A lone tryptophan marks the binding site on the target, the ribonuclease P protein component from Candidatus Absconditabacteria. It lies among strands rich in aromatic and aliphatic side chains, bordered by polar loops and lysine-bearing helices.

The target sequence is: MLKKRYKLTGKDINFLFKKQNIVHGKYFSFFWFYQYPNRKYNQFAFQVPLKLSKKATTRNFIKRQLFEYIKKKQYEKKTFNGGYYKVFIVFNKKTIAFLKENVESEQKKLIKEQILDFFAFSFNNLNKFLGKR

The binder is a 121-residue nanobody, numbered sequentially rather than by an antibody scheme, and it starts as: QVQLVESGGGLVQAGGSLRLSCAASGFPVSRRSMYWYRQAPGKEREWVAAINGDPSYIRYADSVKGRFTISRDNAKNTVYLQMNSLKPEDTAVYYCNVFIMNKNFELDDYWGQGTQVTVSA

Predicted structure:
Amino acid sequence: MLKKRYKLTGKDINFLFKKQNIVHGKYFSFFWFYQYPNRKYNQFAFQVPLKLSKKATTRNFIKRQLFEYIKKKQYEKKTFNGGYYKVFIVFNKKTIAFLKENVESEQKKLIKEQILDFFAFSFNNLNKFLGKR
Amino acid sequence: QVQLVESGGGLVQAGGSLRLSCAASGFPVSRRSMYWYRQAPGKEREWVAAINGDPSYIRYADSVKGRFTISRDNAKNTVYLQMNSLKPEDTAVYYCNVFIMNKNFELDDYWGQGTQVTVSA
């Protein structure tokens, strides 16, 4: 599990929302800002909407898969264009629609496969945006 | 309530220039990330340019860098796309876009109806 220090706080999320620096990936959108100069790590948070599932256990399962992917790729420790960032990740509306049938039928293996594929593709969009001026 | 209206499209020869406008109503452009996308026939809609709420951060797709410039006029509540050195592959319907986050952290996306840009050889 990704350590708490690599996760954003509510105060961080409110700050990112106010700055409105957004990258739109195909399946996820990313609110972002520069990390403090003295922190040599990235921080992440995910919002899994109630519209996708009203079951907290299902939303927590989805969030856990996404954080485990970040940890597996060591994205909390990697630089992007020589820098570190705060990144808050939200689901695009079409992503909710694509996932909804598998979520409602509780197809956990399919949910995991779909969400990680969608995130990997969309995170590549973010990486390109941040990595090159 | 939220509305985006694109204008400025047309037919232009390769190497020419066009300036697209996106007039916004229902929200201030000065505090929103604003985007241009385009869609060529038979292709998926693709991102072209972004101007964030912090004006010091502007980004372009690789295919348009150095040729296109995004800007905004807060007094007119309008976003622009200056397109120079146009190529036939720039032929598409161009869309202005904004995403507005609600209190439930759901993104609502708003699109204009688009403006056709046609670049002849």

All structures and effects described here are predictions from a structural model, plausible but unverified by experiment. Each trial edits the best design so far, called the baseline.

The first trial changes aspartate 54 to asparagine in CDR2 and phenylalanine 105 to lysine in CDR3, and the predicted verdict is roughly neutral for binding. Neither this variant nor the starting design can be placed reliably on the target, so there are no contacts to compare. The starting design remains the baseline.

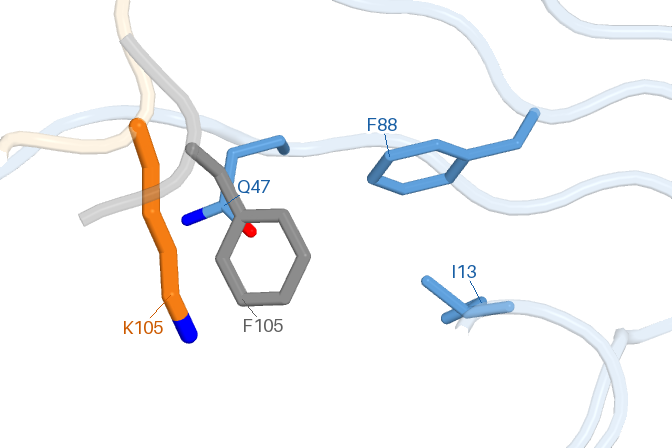
Phenylalanine 105 to lysine, with the old side chain gray, the new one orange, and target Ile13, Gln47 and Phe88 blue. Dashes in these pictures mark polar contacts in a single prediction; the discussion ignores those that don't recur across predictions.

Glycine 53 to proline, in CDR2, is predicted to be favorable for binding. The nanobody now takes a defined position, with Pro53 against the target's loop residues Gln20 and Asn21. Proline restricts a backbone that glycine leaves flexible, and may hold CDR2 in a suitable shape. The edit is carried forward.

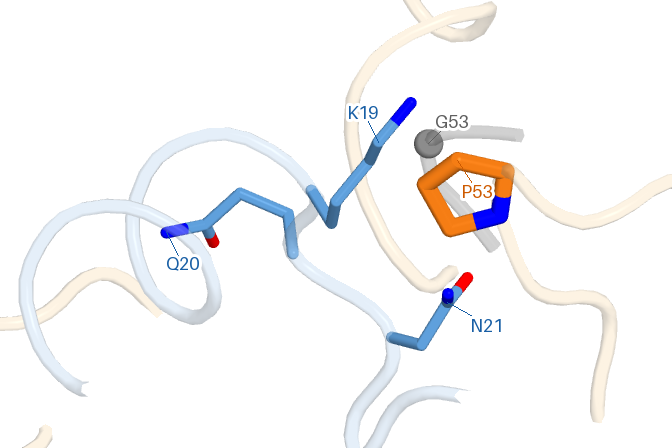
Glycine 53 to proline, with target Lys19, Gln20 and Asn21.

With serine 33 to threonine, in CDR1, predicted binding drops sharply. Ser33 hydrogen-bonds to the target backbone at Gln20 and Ile22, whereas the variant has no dependable placement. Threonine retains the hydroxyl, so its extra methyl group probably crowds or misaligns these bonds. Serine stays.

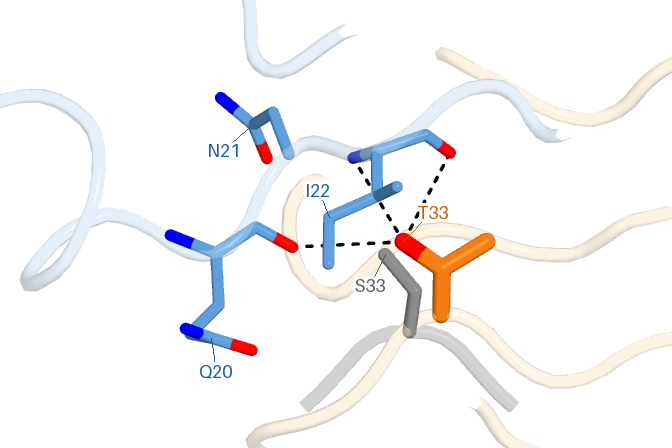
Serine 33 to threonine, with target Gln20, Asn21 and Ile22.

Phenylalanine 105 to asparagine, within CDR3, strongly disfavors modelled binding. The ring rests against the target's Phe17 and Gln47, and with the small amide the docking becomes uncertain. This baseline may depend on that packing, or may tolerate a polar group poorly here. The edit is dropped.

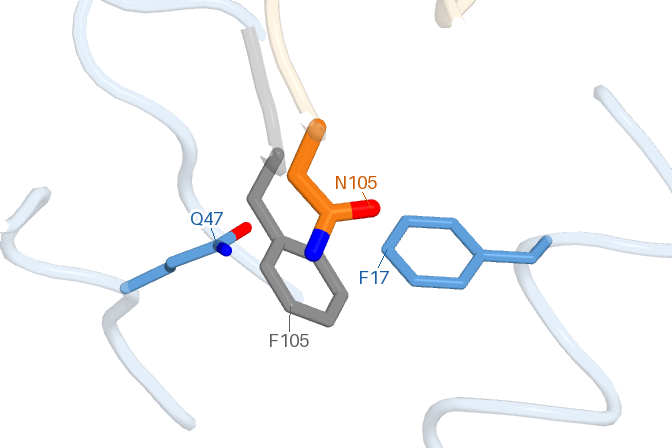
Phenylalanine 105 to asparagine, with target Phe17 and Gln47.

For asparagine 52 to glutamate, in CDR2, the computed verdict is strongly destabilizing for binding. Asn52 lies against the target's Asn21 and hydrogen-bonds to its Trp32 and the backbone of its Ile22. Glutamate is longer, charged and unable to donate a side-chain hydrogen bond, which may explain why no clear binding mode survives. The baseline stands.

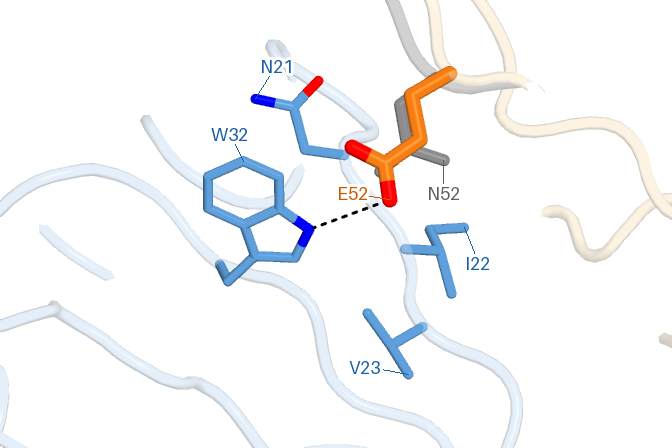
Asparagine 52 to glutamate, with target Asn21, Ile22, Val23 and Trp32.

Phenylalanine 99 to tyrosine and methionine 101 to leucine, made together in CDR3, are favorable for predicted binding. Tyr99 keeps the ring contact with the target's His24 and adds a hydrogen bond to it. Leu101 covers target Phe17 and Phe31 as methionine does, but no longer reaches Val90, and the binder's Glu106 loses a salt bridge to target Lys51. Either the new hydroxyl or the less flexible leucine could account for the gain, and both edits enter the baseline.

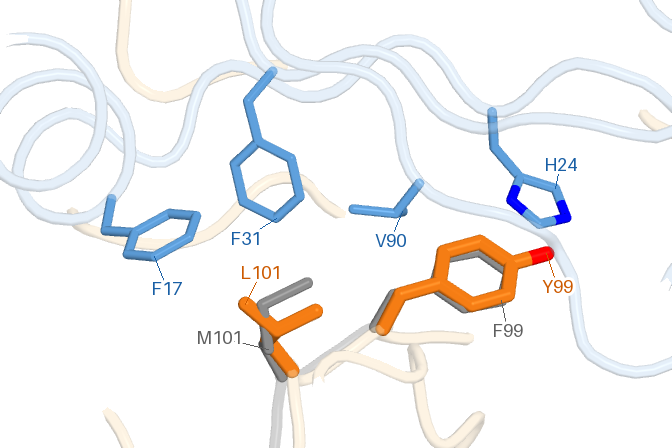
Phenylalanine 99 to tyrosine and methionine 101 to leucine, with target Phe17, His24, Phe31 and Val90.

With asparagine 104 to aspartate, in CDR3, expected binding goes down. Both residues only graze the target's Pro49. Elsewhere, binder Glu106 regains its salt bridge to target Lys51, while binder Tyr57 loses contact with target Val23. These opposing changes do not clearly explain the decline, and asparagine is retained.

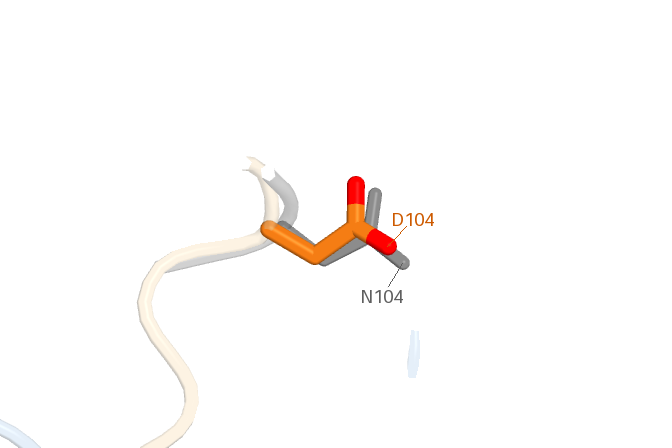
Asparagine 104 to aspartate, with no target residue near enough to draw.

Proline 53 to glutamate in CDR2, combined with leucine 107 to serine in CDR3, is predicted to be highly unfavorable for binding. The pair removes both the proline lying against target Gln20 and Asn21 and the leucine covering target Phe31 and Val90, and the nanobody loses its defined position. Lost rigidity and lost hydrophobic contact cannot be separated as causes. Neither edit is kept.

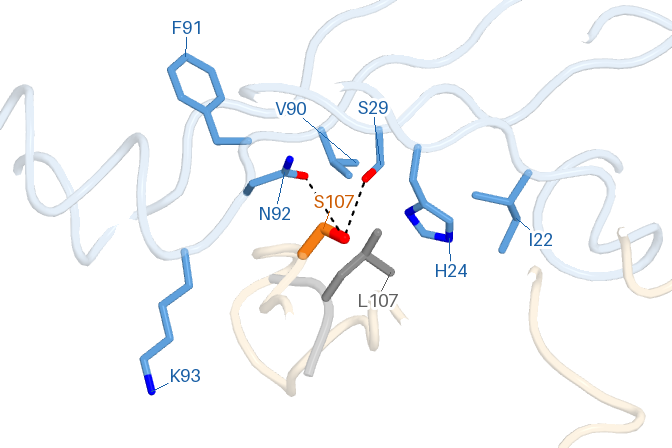
Leucine 107 to serine, with target Ile22, His24, Ser29 and Val90 through Lys93.

Leucine 107 to methionine, within CDR3, favors modelled binding. Met107 preserves the contacts with target Phe31 and Val90, extends to Ile22, Ser29 and Asn92, and forms main-chain hydrogen bonds with the target backbone at Phe91 and Lys93. Its unbranched side chain seems to let the loop settle closer. Meanwhile, binder Glu106 trades packing against target Lys51 for Lys93, and binder Tyr57 parts from target Val23. This variant becomes the baseline.

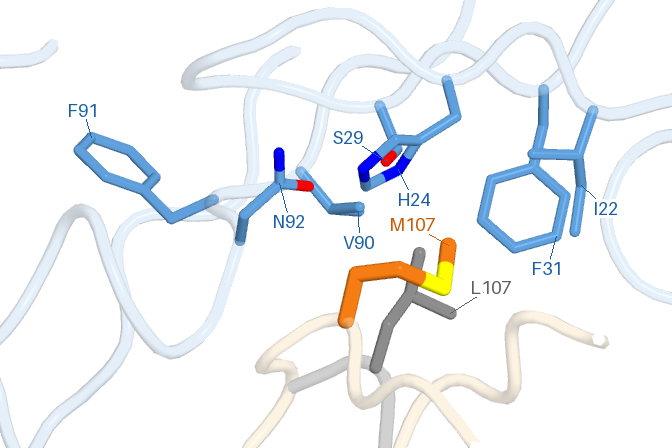
Leucine 107 to methionine, with target Ile22, Ser29, Phe31, Val90, Phe91 and Asn92.

For phenylalanine 105 to arginine, the predicted verdict is destabilizing for binding. Either side chain lies against the target's Gln47, but a backbone hydrogen bond between binder Asp54 and target Asn21 disappears. Added positive charge may suit this lysine-rich target poorly, although the local contacts show no cause. Phenylalanine stays.

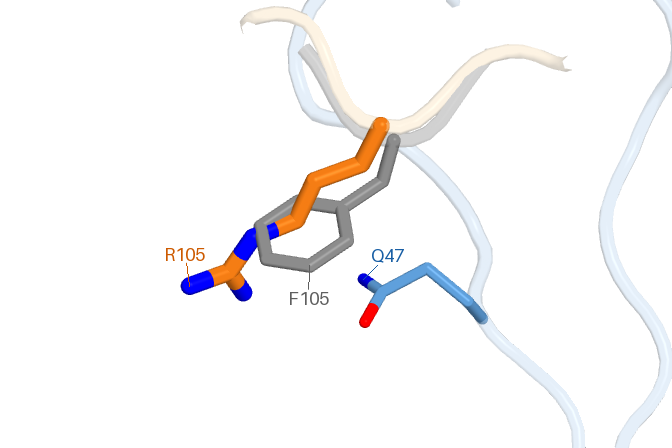
Phenylalanine 105 to arginine, with target Gln47.

Tyrosine 99 to histidine is very unfavorable for computed binding. In this baseline Tyr99 simply rests against the target's His24, and histidine keeps that contact while adding a hydrogen bond. The contacts thus leave the loss unexplained, though a larger, less polar ring may matter more than the bond. The edit is discarded.

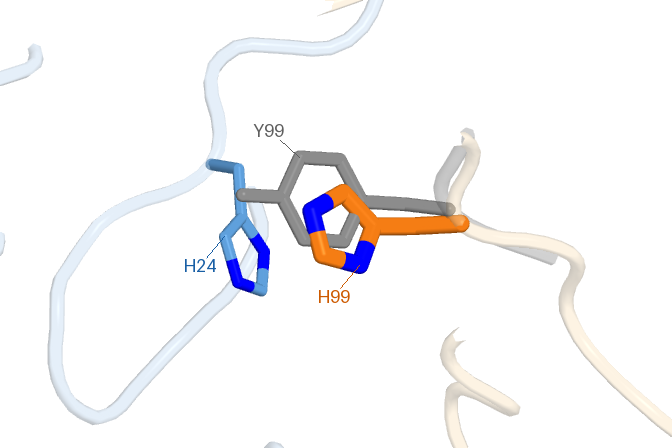
Tyrosine 99 to histidine, with target His24.

With arginine 31 to asparagine, in CDR1, predicted binding falls. Each residue makes only a glancing contact with the target's Gln20, so the interface offers no evident reason. The baseline is unchanged.

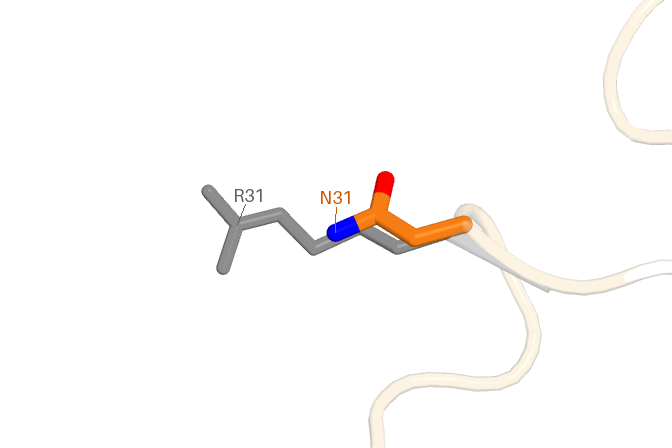
Arginine 31 to asparagine, with no target residue within drawing distance.

Proline 53 to tyrosine in CDR2, together with aspartate 109 to isoleucine in CDR3, strongly disfavors predicted binding. Pro53 sits against target Gln20 and Asn21, Asp109 has no consistent target partner, and the variant cannot be docked with confidence. Losing the proline is a plausible cause, but the paired edits leave this open. Both are dropped.

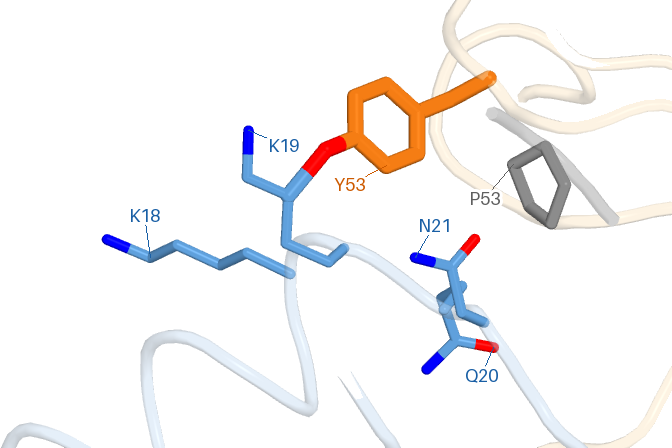
Proline 53 to tyrosine, with target Lys18, Lys19, Gln20 and Asn21.

For tyrosine 57 to phenylalanine, in CDR2, the computed verdict is stabilizing for binding. The ring stays against the target's Trp32 and Phe129 and exchanges Leu130 for Val23, while binder Arg59 loses contact with target Arg133. Removing the hydroxyl probably lets the ring fit this nonpolar patch better. The edit joins the baseline.

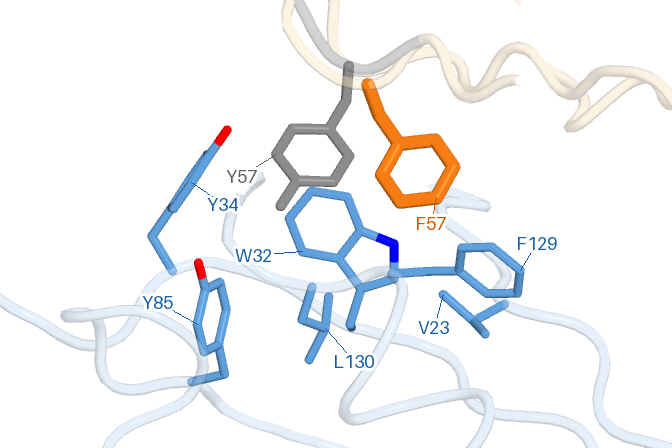
Tyrosine 57 to phenylalanine, with target Val23, Trp32, Phe129 and Leu130.

With phenylalanine 105 to glycine, modelled binding stays about where it is. Packing against target Gln47 gives way to faint contacts with Gln47, Pro49, Val90 and Phe91. The ring thus appears dispensable in this baseline, and the losses with asparagine and arginine may reflect what those side chains introduce, although the asparagine trial involves an earlier design. The baseline keeps phenylalanine.

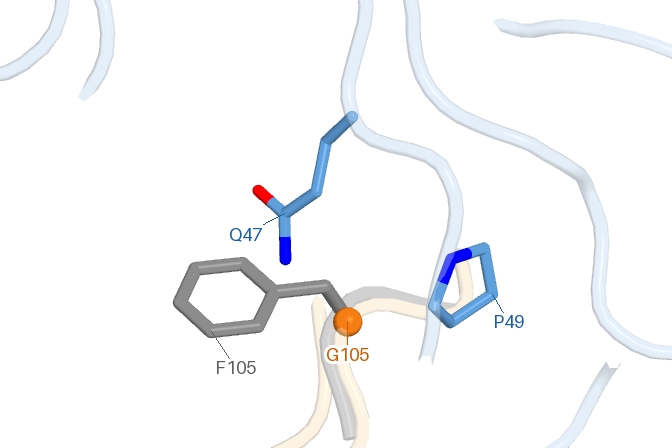
Phenylalanine 105 to glycine, with target Gln47 and Pro49.

Phenylalanine 57 to leucine, within CDR2, strongly disfavors predicted binding. Leucine holds none of the ring's contacts with target Val23, Trp32 and Phe129, and the nanobody shifts. Binder Asn52 gains hydrogen bonds to target Asn21 and the Lys19 backbone, but binder Arg32 loses its hold on target Gln20, and binder Ser33 its bond to the target's Ile22 backbone. The patch seems to need a broad aromatic face, and the edit is rejected.

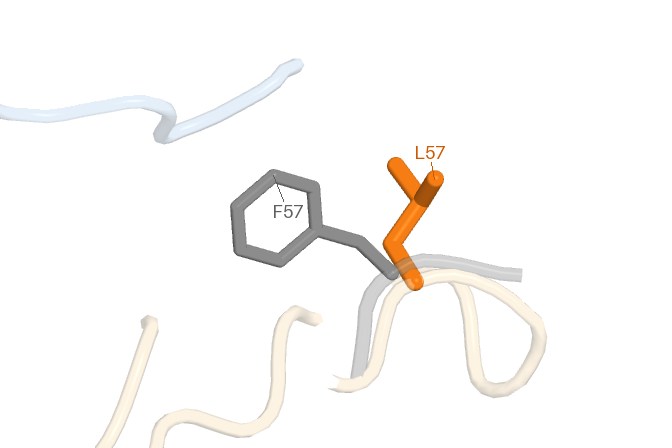
Phenylalanine 57 to leucine, with the old binder laid onto the new pose and no target residue near enough to draw.

The best design carries glycine 53 to proline, tyrosine 57 to phenylalanine, phenylalanine 99 to tyrosine, methionine 101 to leucine and leucine 107 to methionine. It has a confidently modelled interface and is predicted to bind far better than the start.

Its sequence is: QVQLVESGGGLVQAGGSLRLSCAASGFPVSRRSMYWYRQAPGKEREWVAAINPDPSFIRYADSVKGRFTISRDNAKNTVYLQMNSLKPEDTAVYYCNVYILNKNFEMDDYWGQGTQVTVSA

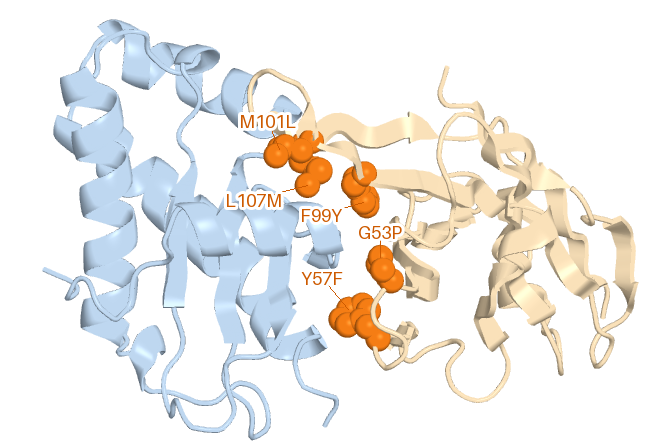
The final complex, with the target pale blue, the binder pale orange, and side chains that differ from the start as orange spheres.

Against this target, the predictions favor precise polar contacts flanked by hydrophobic packing. The binder's Ser33, Tyr35 and Asn52 hydrogen-bond to the target backbone between Gln20 and His24, with a rigid Pro53 alongside. On one flank, the target's Trp32 patch prefers a nonpolar aromatic ring at binder position 57. On the other, the favored combination places tyrosine at 99 against target His24, leucine at 101 over target Phe17 and Phe31, and methionine at 107 over target Phe31 and Val90. Binder position 105 tolerates glycine in the best design, but fares poorly with asparagine or arginine in earlier ones. The predictions also discourage branching at binder position 33, glutamate at 52, leucine at 57 and histidine at 99, and they show that even peripheral edits, such as those at 31 and 104, can carry a cost.